Shaping a nanobody against an actinomycete DUF6933 protein

A cysteine, set between two prolines in a short stretch of loop, was the most distinctive residue of the site examined here. The target was a DUF6933 domain-containing protein from Actinomycetes, possibly a single domain of it, and the binder was a nanobody of 112 residues. Nothing was measured in the laboratory: all structures and binding effects were computational predictions.

The target sequence was: MLILRATKKLRDKVCGVPAGPDDASTTVLGDWYANLLAWRRPHVILVNARTLVPVITPLAPARSLAERLPDVIADALVALGVAQSVVDAEREHPREVRIGPTVDRSVVGSMNDFIFLAGNRRDDAGGLDALDLGELSKRLAHVPCGPLYKSHTFPDAELHAFLASLADGGEAQPET

The starting nanobody was: EVQLVESGGGLVQAGGSLRLSCVASGIISSILMRAWYRQPPGNERDWVATILPRSINYADSVKGRFTVSRDNAKNTLYLQMNSLEPEDTATYYCWDWWKDIWGQGTLVTVSS

The predicted pose of the binder on its target:
């Protein structure tokens, strides 16, 4: 099970099974936060609640967003150099996606900063048609985040450190 | 197209202060996200501070002593460094997330 913590703006545009109060993500990375990008073609930003890793993907078709999330997330992890066993787990473990509200204001705050930076990167690229979403998501994963400054500062570094901690006997990896 | 130029480095006694500047040369619309890094002699480049659209973040080693500010009209980022320690000796670099570019750096030497 994957819990998608979506803002009201996004929940009003997508269909899905509501998350109950006792529902929890069973995936390695846990919950993902999400908001609507009200661009000329609407997009969605995803932010992992544990690591703050961001992923941007088209909204359309909105009906299939929940079904696409495991693949969208897995592909973003490949781009970040995550081990294939973890990528496969994140693709396969969310047998269903349930939709709940956002709860953690610090995650929402980081998501709002990413939204602003993404819009400006789109404009610098020469508009939406020239924007590489995979490259953008990877660049946003290397934005220093306030909630992470006491740990690994960057979402990509936080992701790799968290995954290393799960492997028992993992060691600190050099910054790439 | 765009270059970042750091300035304001030099030799200072422990307990002293310096103000570093990072000026963008060329065409750039605004300061949206920039960071200060430092590279101590013979070591890796370390993160110091970042300015984001809605927040400013500091490494624990400089928090309370260093302050980042910006002047959007001059396209300039500042690093005010107070209560300097010999461990702050490094080449200080400005980084722009937008263009993914680095300045040449400015050397800060803190003597005991």
């Amino acid at each position: 099970m994957l819990i998608l913590r979506a803002t009201k703006k996004l929940r009003d545009k997508v269909c899905g099974v509501p998350a109950g109060p006792d529902d929890a993500s069973t995936t390695v990375l846990g919950d993902w936060y999400a908001n609507l990008l009200a661009w000329r073609r609407p997009h969605v930003i995803l932010v992992n609640a544990r690591t703050l890793v961001p992923v941007i993907t088209p909204l359309a078709p909105a009906r299939s967003l929940a079904e696409r999330l495991p693949d969208v997330i897995a592909d973003a992890l490949v781009a970040l150099g995550v081990a294939q066993s973890v990528v496969d787990a994140e693709r396969e473990h969310p047998r269903e996606v349930r939709i709940g509200p956002t709860v953690d204001r610090s995650v929402v705050g980081s998501m709002n900063d990413f939204i602003f930076l993404a819009g400006n990167r789109r404009d610098d690229a020469g508009g939406l048609d020239a924007l590489d979403l995979g490259e953008l998501s990877k660049r946003l994963a290397h934005v220093p985040c306030g909630p992470l400054y006491k740990s690994h500062t960057f979402p990509d570094a936080e992701l790799h450190a968290f995954l290393a901690s799960l492997a028992d006997g993992g060691e600190a990896q050099p910054e790439t | 197209e765009v270059q970042l130029v750091e300035s304001g480095g030099g030799l200072v006694q422990a307990g002293g202060s310096l103000r570093l500047s990072c000026v963008a040369s060329g065409i750039i619309s605004s300061i949206l996200m920039r960071a200060w890094y430092r590279q101590p002699p013979g070591n890796e480049r370390d993160w110091v501070a970042t300015i984001l659209p809605r927040s400013i973040n500091y490494a624990d080693s400089v928090k309370g002593r260093f302050t980042v500010s910006r002047d959007n009209a001059k396209n300039t980022l500042y690093l005010q460094m107070n209560s300097l320690e010999p461990e702050d000796t490094a080449t200080y670099y400005c980084w722009d997330w937008w263009k993914d570019i680095w300045g040449q750096g400015t050397l800060v030497t803190v003597s005991s």

Numbering runs sequentially along each chain and follows no antibody scheme. Every residue named from Gly109 upward is the target's, and every lower number is the binder's. The loop containing Cys145 adjoined a helical surface that mixed hydrophobic residues, such as Phe116 and Leu117, with charged ones, such as Asp113, Arg121 and Arg139. A script chose the mutations, and each candidate was built on the best design so far and compared with it.

The first candidate, S55T, altered a CDR2 serine that had no steady contact with the target. Predicted affinity was essentially unchanged, and the starting design was retained. The threonine formed a hydrogen bond to Asp113, but framework Lys63 lost its bond to Tyr149, so gain and loss may have cancelled.

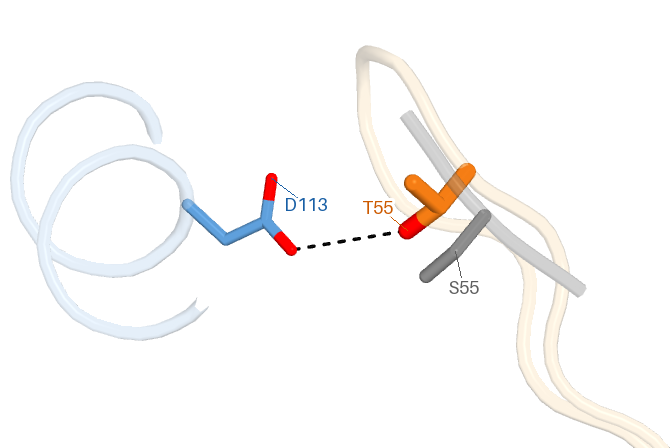
S55T beside Asp113, with the old side chain in gray, the new one in orange and the target in blue, as in the other close-ups. Throughout, dashed lines are the polar contacts of just the one model drawn; a bond that most other predictions lack is treated as absent in the text.

W97D replaced a CDR3 tryptophan that lay against Leu117, Arg139, Leu140 and Val143 and shared backbone hydrogen bonds with Arg139. The candidate was a poorer predicted binder and could not be placed reliably on the target. A small, charged aspartate probably could not cover the largely nonpolar patch that the indole ring had occupied.

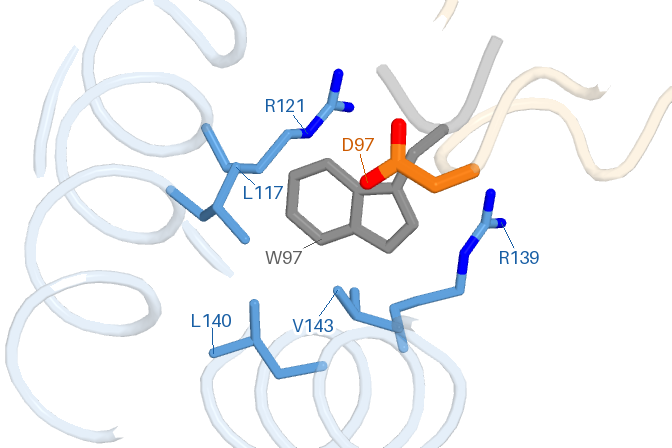
W97D with the target's Leu117, Arg121, Arg139, Leu140 and Val143.

In CDR2, P53I changed a proline resting on Phe116 and Leu117. The predicted effect was neutral, and the proline stayed. Isoleucine reached only Phe116, while neighbouring Leu52 picked up Asp113, suggesting that the loop could accommodate another nonpolar residue here without profiting from it.

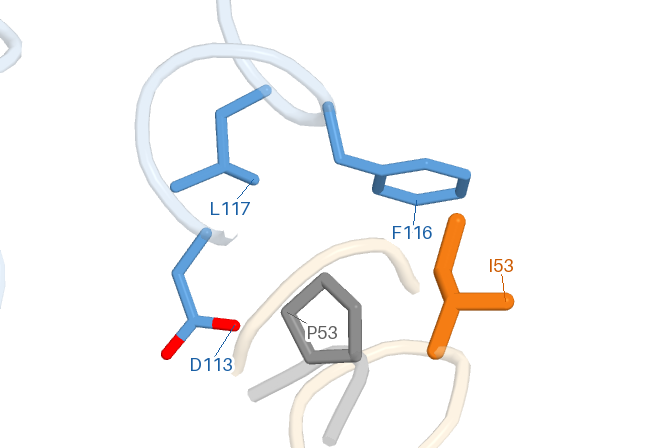
P53I with the target's Asp113, Phe116 and Leu117.

Y58L + W97Q combined a change to a CDR2 tyrosine that only grazed Tyr149 with another substitution of the tryptophan on the Leu117 patch. The pair was predicted to diminish binding, and the modelled complex was too uncertain for contacts to be assigned. Given the aspartate result, loss of the tryptophan was the likelier cause, although the two mutations were not separated.

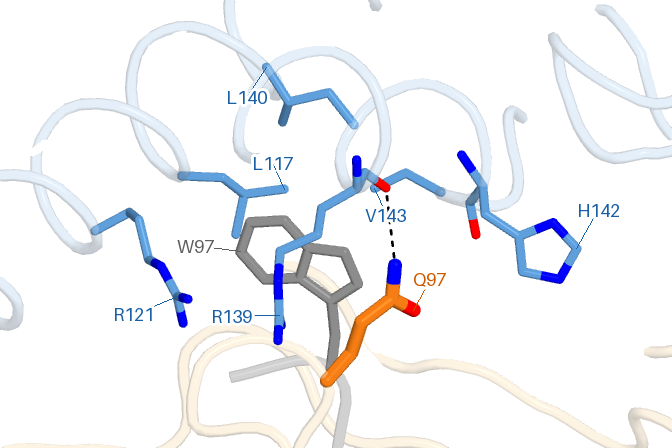
W97Q with the target's Leu117, Arg121, Arg139, Leu140, His142 and Val143.

Y58N addressed the same tyrosine, with its marginal contact to Tyr149, on its own. It was expected neither to help nor to hurt, and was not kept. Asparagine made no lasting contact, and several peripheral interactions were exchanged for others. The ring at position 58 thus appeared dispensable, which strengthened the suspicion that W97Q had caused the preceding loss.

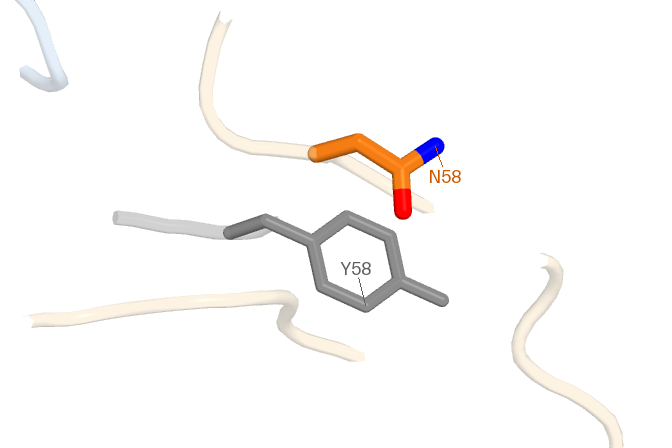
Y58N, with no target residue near enough to be drawn.

L52F enlarged a CDR2 leucine that brushed Val143 and Pro144. Predicted affinity held about level, so leucine remained. The phenyl ring settled against Leu117, indicating that there was room for more bulk but apparently little reward for it.

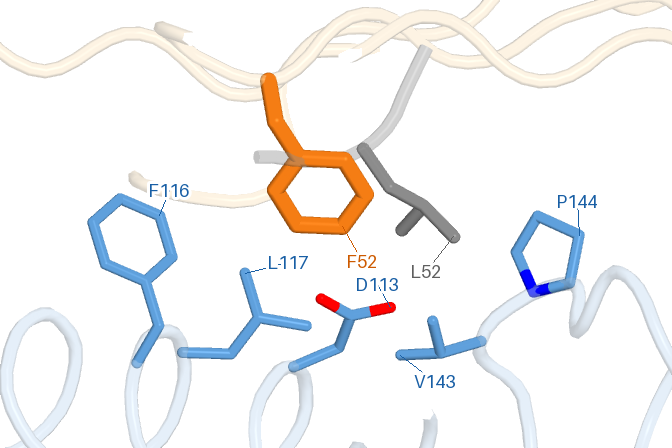
L52F with the target's Asp113, Phe116, Leu117, Val143 and Pro144.

R54Y exchanged the CDR2 arginine that formed a salt bridge with Asp113. The mutation was predicted to boost binding, and this candidate became the best design so far. Tyrosine lay across Asn112, Asp113 and Phe116, with a backbone hydrogen bond to Asp113. Leu52 and Pro53 also closed onto that aspartate, and Ser55 hydrogen-bonded to it. Broad coverage of the helix was probably worth more than one ion pair, which must compete with water at a protein surface.

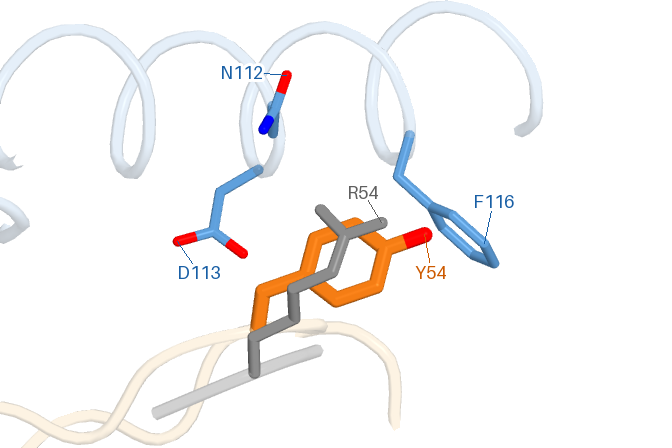
R54Y with the target's Asn112, Asp113 and Phe116.

L52I + S55D changed two residues of this cluster: the leucine now touching Asp113 and Val143, and the serine bonded to Asp113. Predicted affinity decreased. Neither replacement held a steady contact, and Pro53 and Tyr54 each lost a partner on the helix. Repulsion between the two aspartates was a plausible cause, though the branching of isoleucine close to the backbone might also have disturbed the loop.

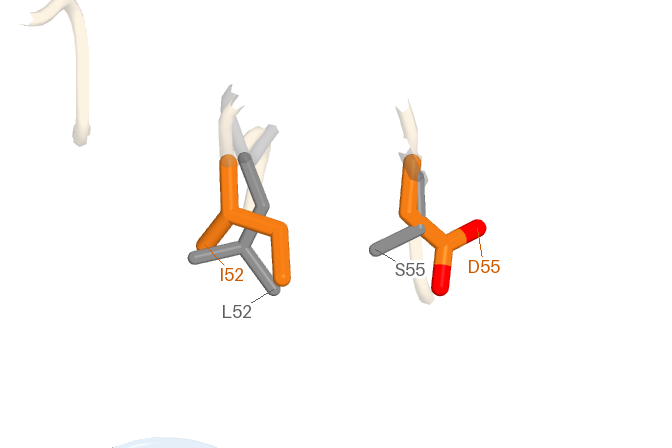
L52I + S55D, with the old binder laid onto the new pose and no target residue near enough to be drawn.

Y54D substituted the tyrosine spanning Asn112, Asp113 and Phe116. The result was a far poorer predicted binder, for which no dependable binding orientation emerged. Aspartate removed the ring and would have brought a negative charge up to Asp113. Both effects probably mattered, since the non-aromatic but positive arginine had been workable here.

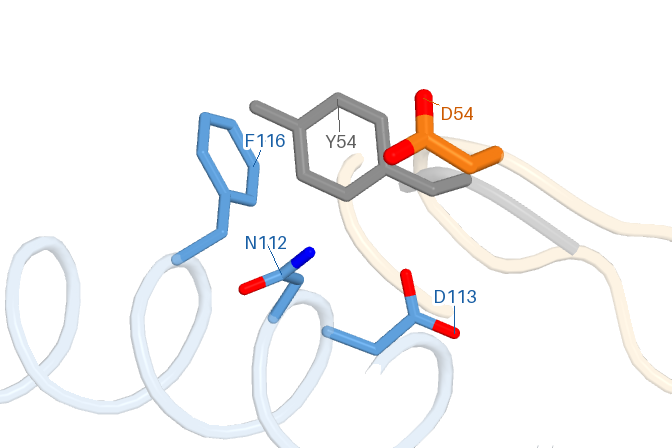
Y54D with the target's Asn112, Asp113 and Phe116.

L52P returned to the leucine between Asp113 and Val143. Its predicted effect was negative. Proline scarcely reached Asp113, and Ser55 lost its hydrogen bond to that residue. With its short reach and constrained backbone, proline may have failed both to fill the space and to preserve the shape of the loop.

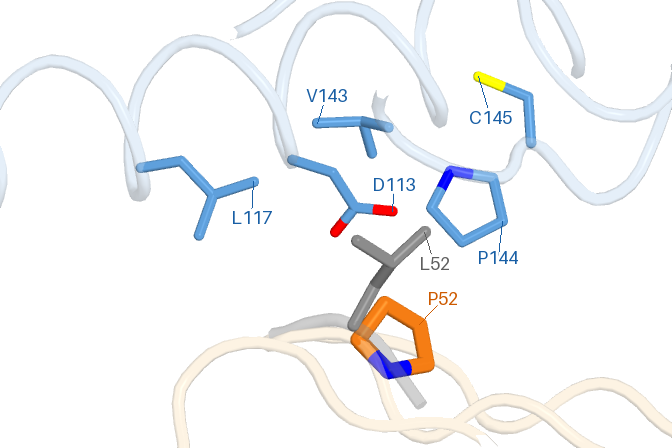
L52P with the target's Asp113, Leu117, Val143, Pro144 and Cys145.

In CDR3, W98M replaced a tryptophan that contacted Asn120, Arg121 and Asp124 and made a backbone hydrogen bond to Arg121. Predicted affinity increased, and the methionine was carried forward alongside Tyr54. All of those interactions persisted, so the contacts did not explain the gain. A slim, flexible chain may simply have fitted this polar stretch of helix more easily than a rigid indole.

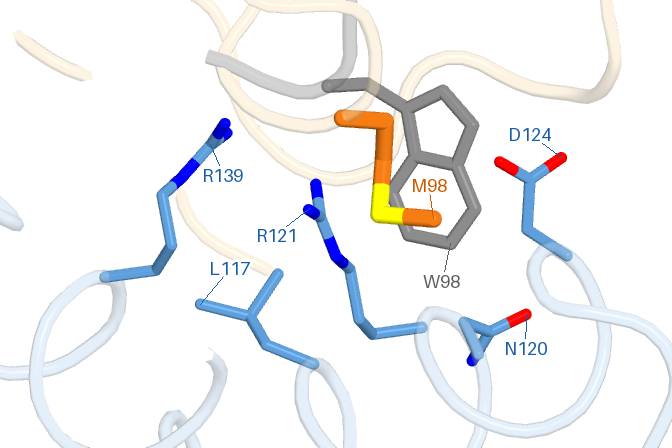
W98M with the target's Leu117, Asn120, Arg121, Asp124 and Arg139.

S55T was then made in this background, where the serine already bonded to Asp113. Here it was expected to hurt, and it was set aside. Threonine kept the bond and added packing against Asp113, but CDR3 loosened: Trp97 left Arg121, Met98 left Asn120, and Lys99 lost its salt bridge with Asp124. A local gain may have been paid for across the interface.

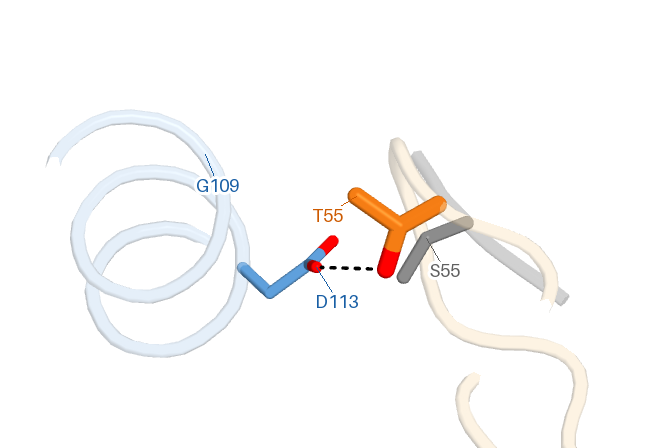
S55T with the target's Gly109 and Asp113.

L32I altered a CDR1 leucine that lay on Phe116 and Asn120. The candidate was a better predicted binder and took over as the best design so far. Isoleucine touched the same two residues, and the contacts offered no reason for the difference.

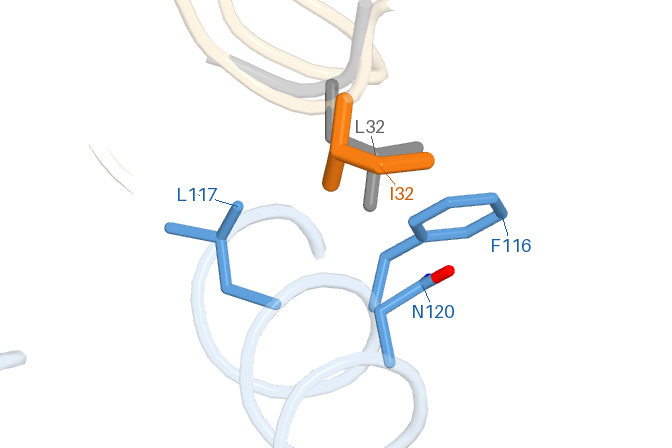
L32I with the target's Phe116, Leu117 and Asn120.

With Ile32 in place, S55T again replaced the serine bonded to Asp113. The predicted effect was negative, and serine was retained. The hydrogen bond survived and no other contact changed, leaving the loss unexplained. Threonine alone had now given no advantage in three backgrounds.

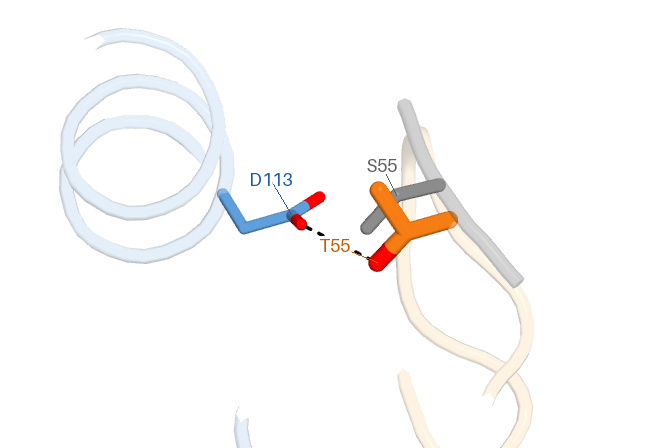
S55T with the target's Asp113.

I32L + M33A restored leucine at the CDR1 position facing Phe116 and Asn120, and shortened a methionine that touched Leu117, Val143 and Pro144. The combination was expected to help and was adopted. Leu32 kept both partners, while Ala33 contacted only Leu117. Around it, Leu52 gained Val143, Trp95 gained Pro144 and Asn57 gained Pro147, although Trp47 parted from Pro144 and Met98 from Asp124. Because this candidate differed from the earlier Leu32 design only by M33A, the gain could be traced to alanine. Removing the long side chain probably let its neighbours settle onto the target loop.

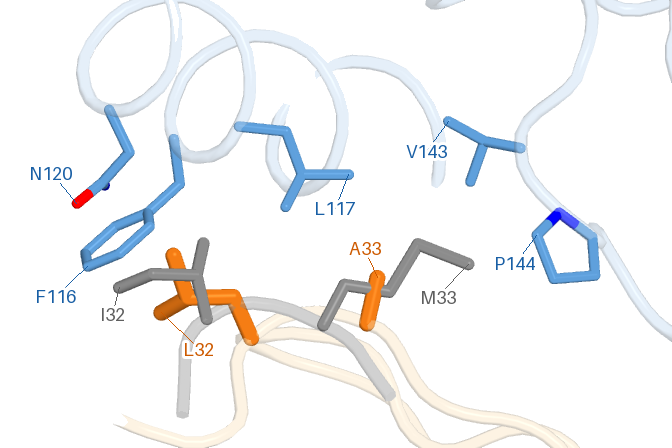
I32L + M33A with the target's Phe116, Leu117, Asn120, Val143 and Pro144.

T50S + S55T + N57H changed three CDR2 residues: a threonine resting on Pro144, the serine bonded to Asp113, and an asparagine lying against Gly146 and Pro147. Together they were predicted to boost binding, and all three were kept. Ser50 hydrogen-bonded to the backbone of Pro144, and His57 bonded to the backbone of Cys145 while packing against it and Gly146. Thr55 retained the Asp113 bond and extended to Gly109, and both Leu52 and Trp97 reached Pro144. A loop leaves backbone groups free that a helix would pair internally, so the new bonds offered a reasonable explanation, but no single mutation could be credited.

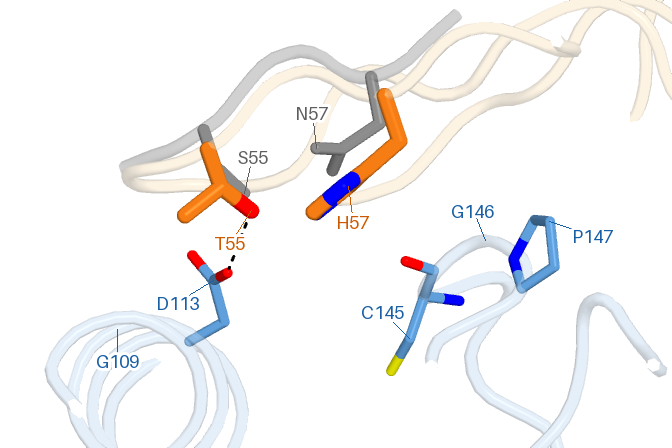
N57H and S55T with the target's Gly109, Asp113, Cys145, Gly146 and Pro147.

W95Y replaced a CDR3 tryptophan in contact with His142, Pro144 and Phe154. Predicted affinity stayed much the same, and tryptophan was retained. Tyrosine kept Pro144 and Phe154 and hydrogen-bonded to Arg139, while framework Tyr37 gained a bond to Thr153. However, His57 lost its bond to Cys145 and Trp97 its bond to His142, so the exchange appeared roughly even.

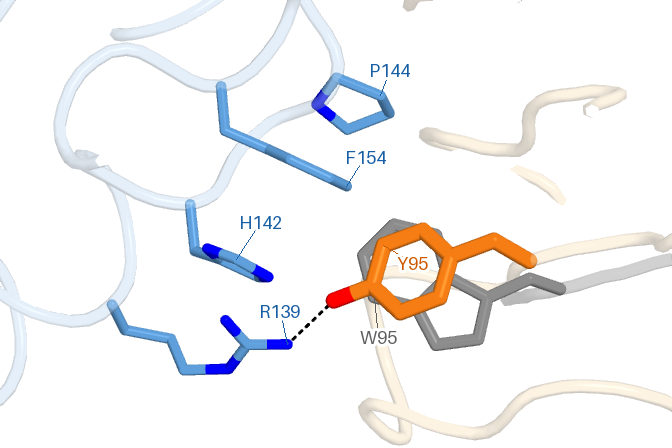
W95Y with the target's Arg139, His142, Pro144 and Phe154.

The best design overall therefore carried M33A + T50S + R54Y + S55T + N57H + W98M. It was a far better predicted binder than the starting nanobody, and its interface was modelled with confidence.

Its sequence was: EVQLVESGGGLVQAGGSLRLSCVASGIISSILARAWYRQPPGNERDWVASILPYTIHYADSVKGRFTVSRDNAKNTLYLQMNSLEPEDTATYYCWDWMKDIWGQGTLVTVSS

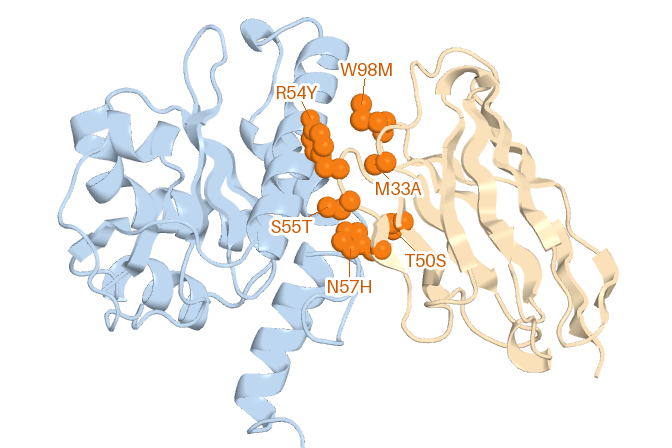
The whole final complex, with the target in pale blue, the binder in pale orange and the side chains that differ from the start as orange spheres.

Taken together, the predictions favored two aromatic anchors: Trp97 on the patch formed by Leu117, Arg139, Leu140 and Val143, and Tyr54 across Asn112, Asp113 and Phe116. Between and beside them, they favored nonpolar packing from positions 32, 52 and 53, a small residue at 33, and methionine over tryptophan at 98. Either tryptophan or tyrosine served at 95, against Pro144 and Phe154. As a set, Ser50 and His57 bonding to the target loop's backbone and Thr55 bonding to Asp113 were also favored, although Thr55 alone was not. The changes to avoid, on these predictions, were small polar residues in place of Trp97, proline at 52, and acidic side chains facing Asp113, most clearly at position 54.